Refining a minibinder against a Trm112 family protein

The target is a Trm112 family protein from Pirellulaceae, and the sequence used here may be a single domain of it. The binding site combines a helix and its flanking loops near the N-terminus with a loop toward the C-terminus.

Target sequence: MIDEKLLKWVRCPITGQNLHPADDSLLTALNEKISAGDLRDRSDQLVGESLQGGLVSENAEYLYPVRGGIPSLVADAAIELGD

Starting minibinder, 94 residues: HNRLNRLLGRPRIRVRLRRFRDRRLRRRIERDAERAFRRYERRLYRGDPPQRVVVDVVETVPDVVANYGADVRIVDLEINLPDGRRIVLLLDLQ

Folding the sequences together gives this model.
Amino acid sequence: MIDEKLLKWVRCPITGQNLHPADDSLLTALNEKISAGDLRDRSDQLVGESLQGGLVSENAEYLYPVRGGIPSLVADAAIELGD
Amino acid sequence: HNRLNRLLGRPRIRVRLRRFRDRRLRRRIERDAERAFRRYERRLYRGDPPQRVVVDVVETVPDVVANYGADVRIVDLEINLPDGRRIVLLLDLQ
């Protein structure tokens, strides 16, 4: 999916932290919310397309969608990972 | 209506040095980076895989900024893809 070479260069646009690929269980949980119409990004826009992948900040606060091997690394597109 | 590159979502690749205090040098670096990335814009326009082009661009950024002897560590890399997507990457060049 995403070329791992990018991971050494890119940083979370909100926190400056390194990013790691989301695991499959997280993507599955988020995609269930997407199909139910229950997931919004930080711009309060409904996330309407399933996630093929994601990049998660080190502190697990934010996920950034990856589509076509390219991450959406903008703060407004971030998905807050609440606990 | 039909215009060159606008109908195809003209690809653009730009570097931004938002916290760079020397505004004249900043503009010089950003302009020269734009010129250096034109070959990658052409690859995007002809349909090369965007994920491969993005990696190659990211790997080129340190060389472009090093030419100015400036200690440039954090840059925004902005990419407009032919399909209309806009990608912004925050790069740490350390």

All structures and outcomes here are computed predictions, and none has been tested in the laboratory.

The binder starts out meeting the target through helix 3 and strand 3. On the helix, V55, V58 and P62 cover target D3, K5, L6 and W9. The strand runs from target R67 and I70 to W9, V10 and R11, with binder L90 and D92 pairing with the target backbone. Each step makes several substitutions in the best design so far, called the reference, and is judged against it.

In silico, V58L with R85E should lower affinity for the target. In the reference, V58 rests against target L6 and W9, and R85 hydrogen bonds to the backbone of target R67. Leucine may crowd the first site, and glutamate cannot donate that bond. The variant has no reliable placement on the target, so its own contacts are unknown.

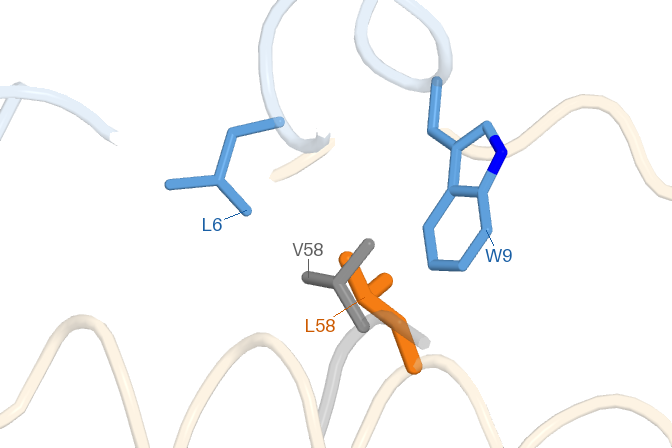
Binder V58L beside target L6 and W9, with the old side chain in gray, the new one in orange and target residues in blue. Dashes in these pictures mark polar contacts in a single prediction; some don't hold up in repeat predictions, and the text doesn't count them.

The variant with D71N, R73E, V88R and L93M is predicted to be affinity-lowering. Binder loop positions 71 and 73 have no lasting contact to lose, whereas V88 touches target V74 and L93 touches target W9. The new complex is too uncertain to show which substitution matters, and the starting design remains the reference.

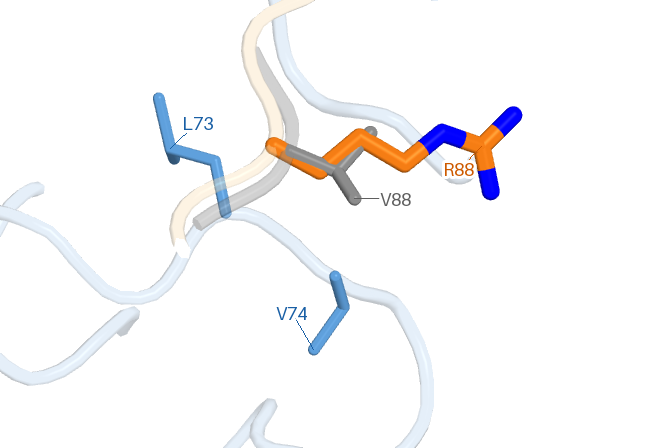
Binder V88R beside target L73 and V74.

Were the binder to take on P62R and I74Y, the expected result would be a large improvement in binding. Arginine keeps proline's contact with target W9, while Y74 on strand 2 makes no steady contact. Along helix 3, Q51 now reaches target I70, E59 forms a salt bridge with target K5, and V55 trades target K5 and L6 for W9. Removing proline may regularize the helix, and arginine suits an aromatic neighbor, but neither substitution is tested alone. Both enter the reference.

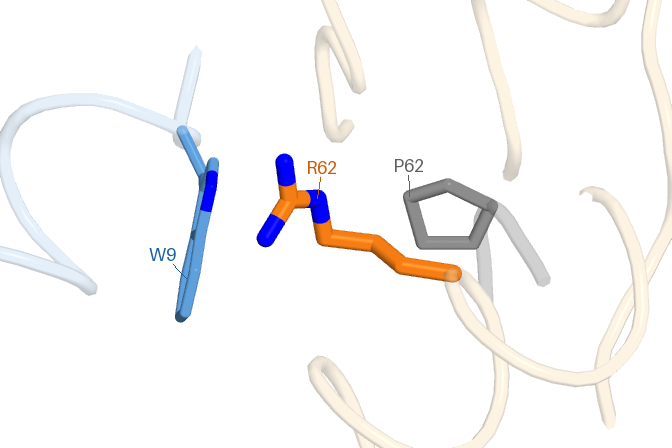
Binder P62R beside target W9.

It seems from the prediction that I87T and V88R, placed in this new reference, are unfavorable to binding. T87 still touches target I70 and adds a hydrogen bond to the backbone of target P71. However, V88 pairs with the backbone of target L73 and rests on V74, and R88 only grazes them. The added bond may not repay the looser strand pairing.

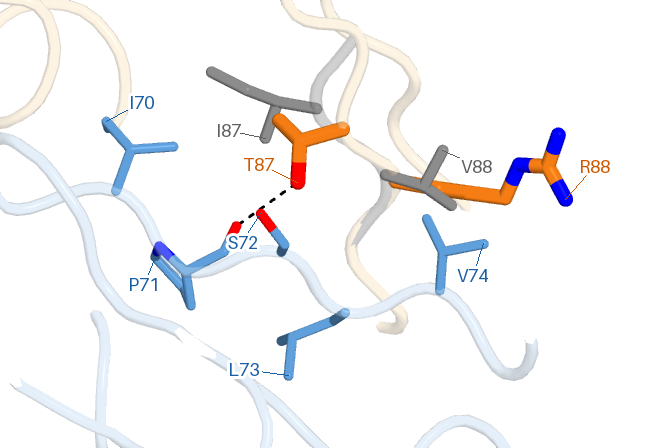
Binder I87T and V88R along target residues I70 to V74.

In silico, L91R with D92L should sharply lower affinity. L91 lies against target W9 and V10, while D92 pairs with the W9 backbone and forms a salt bridge with target R11. No dependable complex emerges, plausibly because a charge enters a hydrophobic patch just as R11 loses its acidic partner.

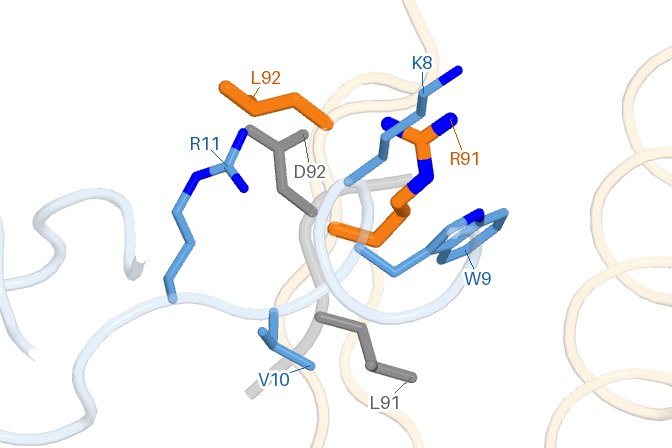
Binder L91R and D92L near target K8, W9, V10 and R11.

The variant with V55A, R85K, R86F and V88I is computed to be strongly affinity-lowering. V55 contacts target D3 and W9, and V88 holds target L73 and V74, while the two arginines only skim the target. Alanine may leave a gap beneath the helix, although the variant's position is too uncertain to confirm this.

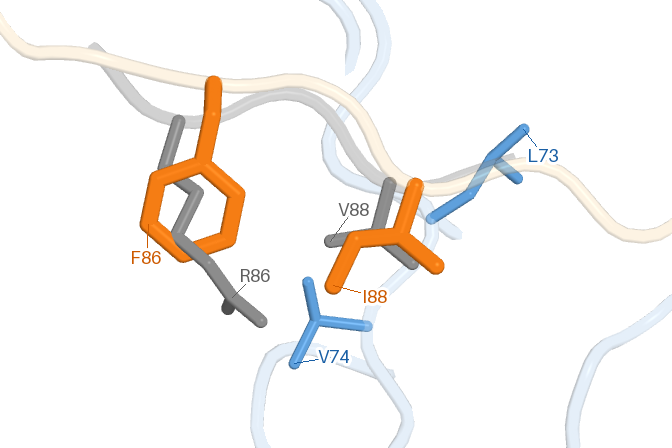
Binder V88I and R86F with target L73 and V74.

Were the binder to take on P50N, V55I, L90E and L91M, the predicted result would be a large loss of binding. P50 is peripheral, but V55 and L91 both touch target W9, and L90 lies along target R11. Glutamate might look like a natural partner for that arginine, yet no clear binding mode appears. Losing nonpolar contact may cost more than the charge offers.

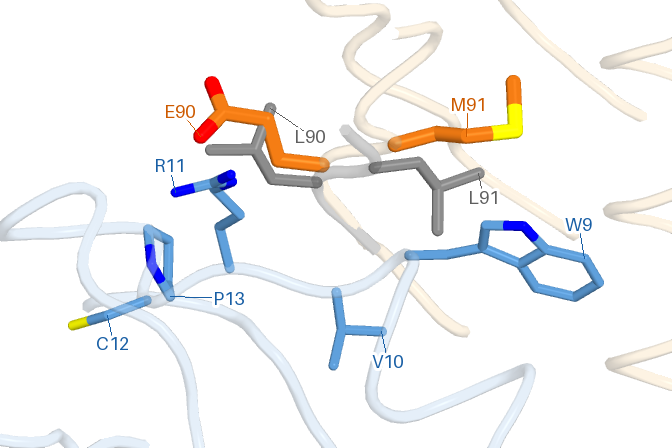
Binder L90E and L91M along target residues W9 to P13.

It seems that Q51H, R62L, R86I and I87Y, modelled in the reference, are highly unfavorable to binding. Position 51 shifts from target I70 to G69, L62 still meets target W9, and position 86 loses a faint contact with target S72. Y87 touches both I70 and S72. These modest changes do not explain so large a loss.

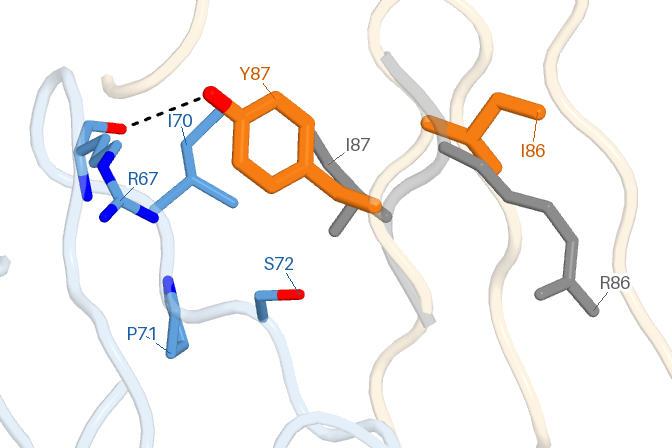
Binder I87Y and R86I near target R67, I70, P71 and S72.

In silico, L89Q with L90M should greatly lower affinity. L89 sits against target P71 and L73, and L90 against target R11. The variant cannot be placed with any certainty. One likely difficulty is that glutamine brings a polar amide to a nonpolar surface with little to satisfy it.

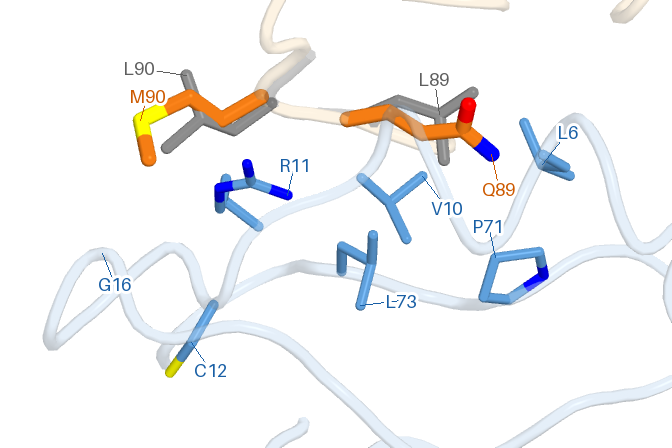
Binder L90M and L89Q among target residues including V10, R11, P71 and L73.

The variant with N80T and L93M is predicted to be affinity-enhancing. Neither position 80 on strand 2 nor position 93 in the terminal loop has a steady target contact before or after, so any effect appears indirect. Elsewhere, Q51 gains a hydrogen bond to the backbone of target M1, and V55 returns from target W9 to K5 and L6. V54 lets go of target L6, and L91 eases away from W9. Both substitutions are carried forward.

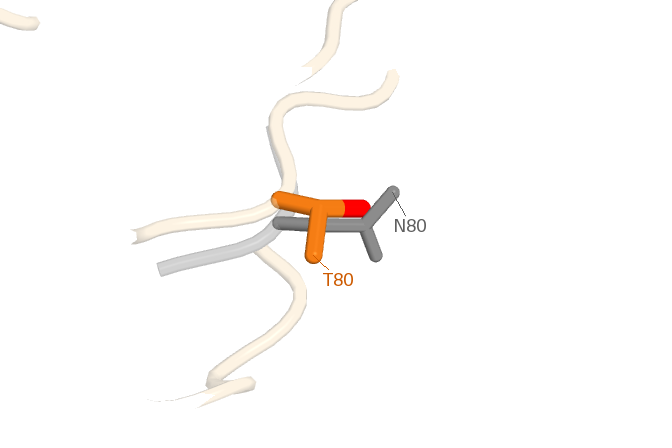
Binder N80T, with no target residue close enough to be drawn.

Were the binder to take on R62P, V88P, L90Q and D92H, a large loss of binding would be expected. The reference uses positions 88, 90 and 92 to pair with the backbones of target L73, R11 and W9, and R62 leans on W9. Proline has no amide hydrogen for strand pairing, and histidine lacks the negative charge that attracts R11. Either could contribute to the lack of a credible complex.

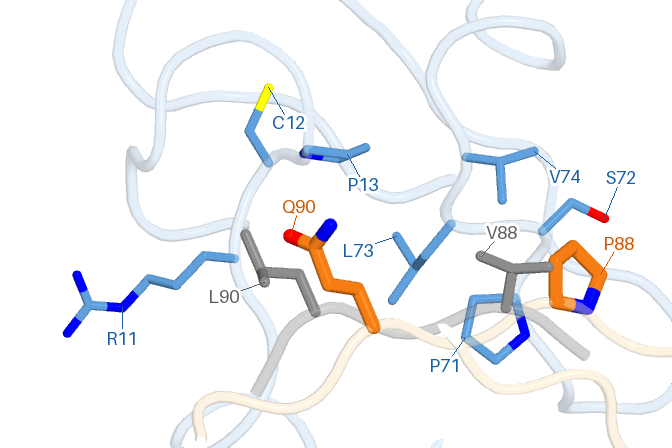
Binder L90Q and V88P near target R11 to P13 and P71 to V74.

It seems from the prediction that I87T with L90Q is very unfavorable to binding. T87 again bonds to the backbone of target P71. Q90 keeps its backbone bond to target R11, but its side chain leaves R11 for P13. On helix 3, E59 and R62 lose target W9, and V58 loses target L6. Both steps containing T87 fare worse despite the extra bond, though neither isolates it.

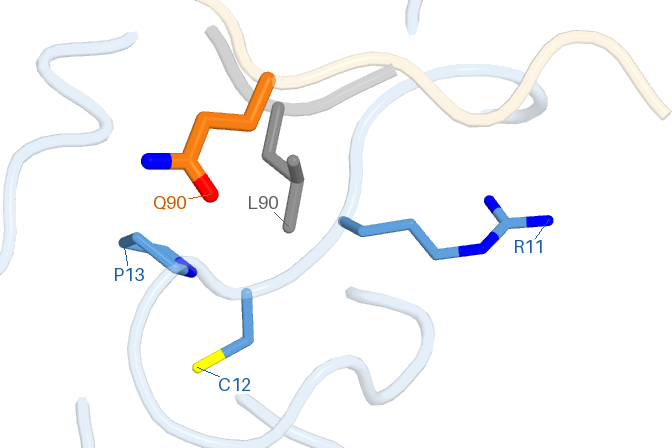
Binder L90Q beside target R11, C12 and P13.

In silico, V55K with V88A should markedly lower affinity. V55 nestles among target D3, K5 and L6, whereas lysine keeps only the D3 contact and puts its positive charge near K5. The salt bridge from binder E59 to K5 disappears, and A88 scarcely reaches target L73 and V74. Charge repulsion and a loosened strand are both plausible causes.

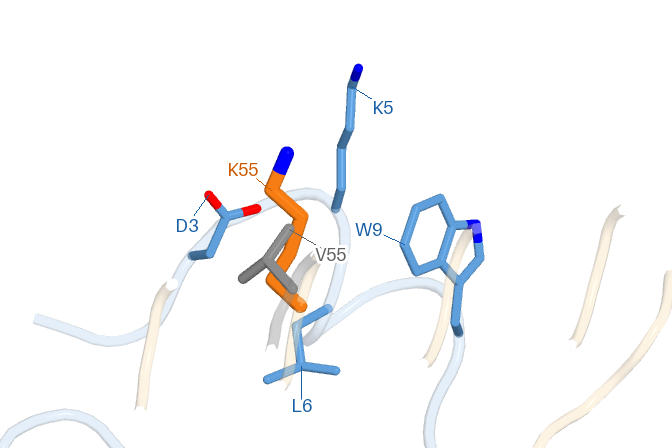
Binder V55K near target D3, K5, L6 and W9.

The variant with Q51E, V54I, E59R and L90I is computed to be strongly affinity-lowering, and its placement is unresolved. V54 is only marginally in contact, but the other positions have clear roles. Glutamate at 51 cannot donate the hydrogen bond to target M1, arginine at 59 reverses the charge facing target K5, and isoleucine at 90 changes the shape presented to target R11.

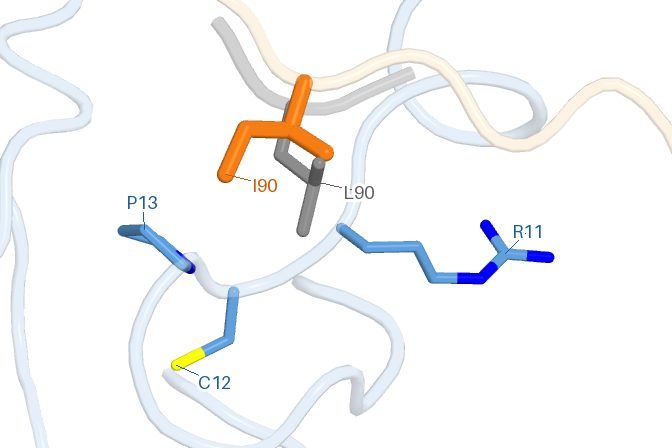
Binder L90I beside target R11, C12 and P13.

Were the binder to take on E59D, V88H, L89F and L91F, the predicted result would be a large loss of binding. L89 fits among target V10, P71 and L73, where a rigid ring may be too bulky, and aspartate may fall short of target K5. With no trustworthy structure for the variant, these remain inferences.

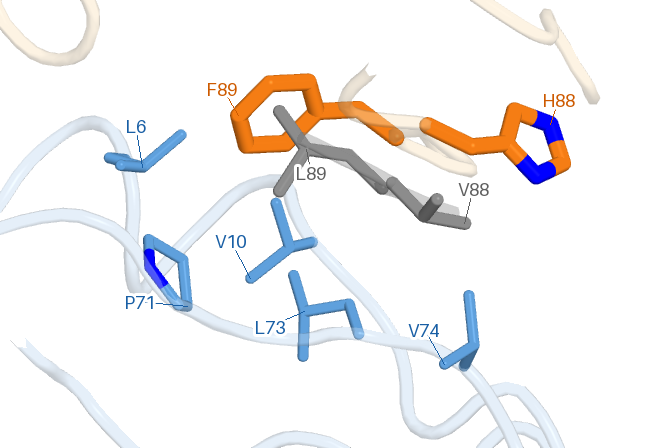
Binder L89F and V88H near target L6, V10, P71, L73 and V74.

It seems that V54Q and R62Q, modelled in the reference, are highly unfavorable to binding. V54 only brushes target I70, and Q54 finds a contact with target L6. Meanwhile, Q62 nearly loses target W9, and V88 stops resting against target L73. Weaker coverage of the tryptophan may matter, as may a polar group beside L6.

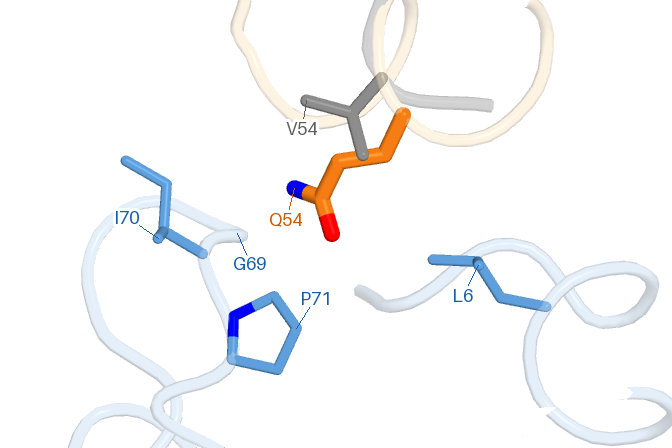
Binder V54Q near target L6, G69, I70 and P71.

In silico, Q51S with V88Y should leave affinity about the same. Serine gives up the hydrogen bond to target M1 but touches G69 and I70. Tyrosine preserves the backbone bond to target L73 and the contact with V74, suggesting that position 88 can accept a large side chain when the pairing survives. The reference is unchanged.

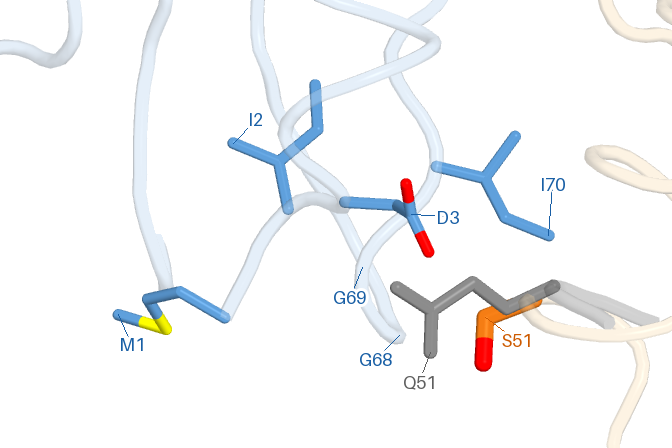
Binder Q51S near target M1 to D3 and G68 to I70.

The variant with V58L and R62M is predicted to be strongly affinity-lowering. Both original residues contact target W9, and V58 also meets target L6. As in the earlier step containing V58L, no well-defined complex results. This hints that space at position 58 is tight, although the loss of R62 could also be responsible here.

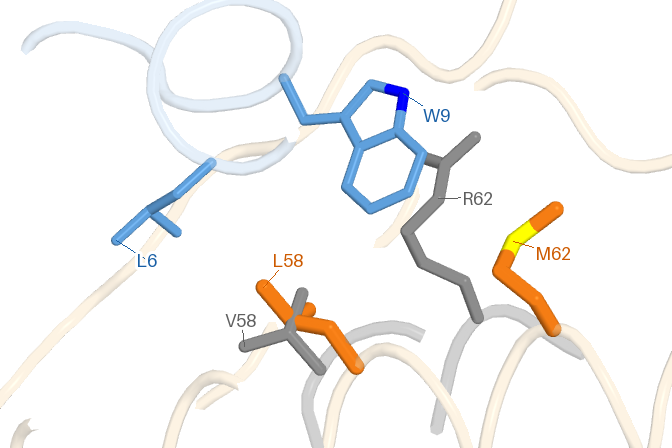
Binder V58L and R62M beside target L6 and W9.

Were the binder to take on R19G, P50D, V88R and L90F, the expected result would be an improvement in binding. F90 keeps the backbone bond to target R11 and spreads its ring across R11, C12 and P13. R88 this time retains the pairing with target L73 and the contact with V74. Loop residue G19 makes no steady contact, and D50, like the proline, only skims target I70. Q51 gains a bond to the backbone of target D3, while R85 loses its bond to target R67. The broader contact of F90 is an appealing explanation, but it is not isolated. All four substitutions are kept.

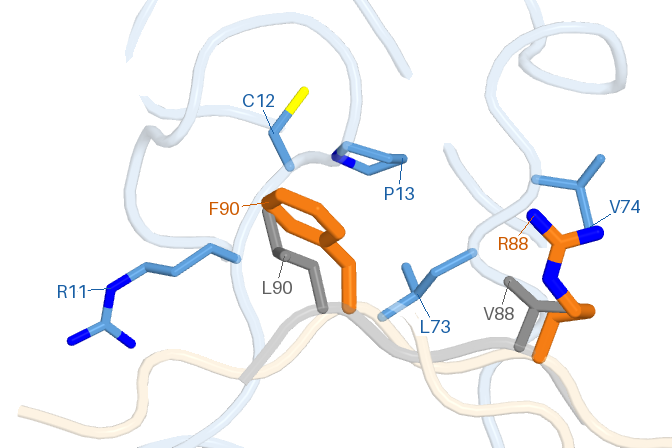
Binder L90F and V88R near target R11, C12, P13, L73 and V74.

This design is the best overall and is predicted to bind far better than the start, with a confidently modelled interface. It carries R19G, P50D, P62R, I74Y, N80T, V88R, L90F and L93M.

Final sequence: HNRLNRLLGRPRIRVRLRGFRDRRLRRRIERDAERAFRRYERRLYRGDPDQRVVVDVVETVRDVVANYGADVRYVDLEITLPDGRRIRLFLDMQ

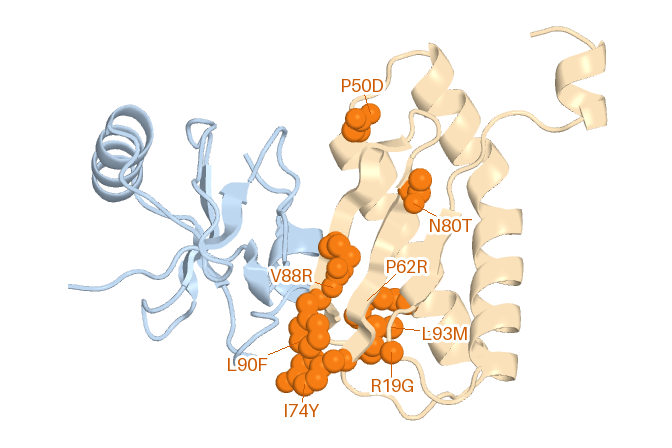
The whole final complex, with the target in pale blue, the binder in pale orange and side chains that differ from the start as orange spheres.

Because substitutions always come in groups, the preferences at single positions are inferred. The predictions favor a binder strand that pairs with the backbones of target L73, R11 and W9 through positions 88, 90 and 92. They favor hydrophobic side chains along it: isoleucine at 87 against target I70, leucines at 89 and 91 against target P71 and W9, and leucine or, in the best design, phenylalanine at 90. Aspartate at 92 complements target R11, which binder Y74 also touches in the final complex. Position 88 accommodates valine, tyrosine or arginine in designs where its backbone bond holds.

On the binder helix, the predictions favor compact valines at 54, 55 and 58, glutamate at 59 opposite target K5, and arginine at 62 against target W9. Glutamine at 51 bonds to the target's N-terminal backbone, though serine appears tolerable. The predictions weigh against designs that put positive charge beside target K5, place polar side chains at binder positions 89 to 91, uncover target W9 or disrupt the strand's backbone pairing.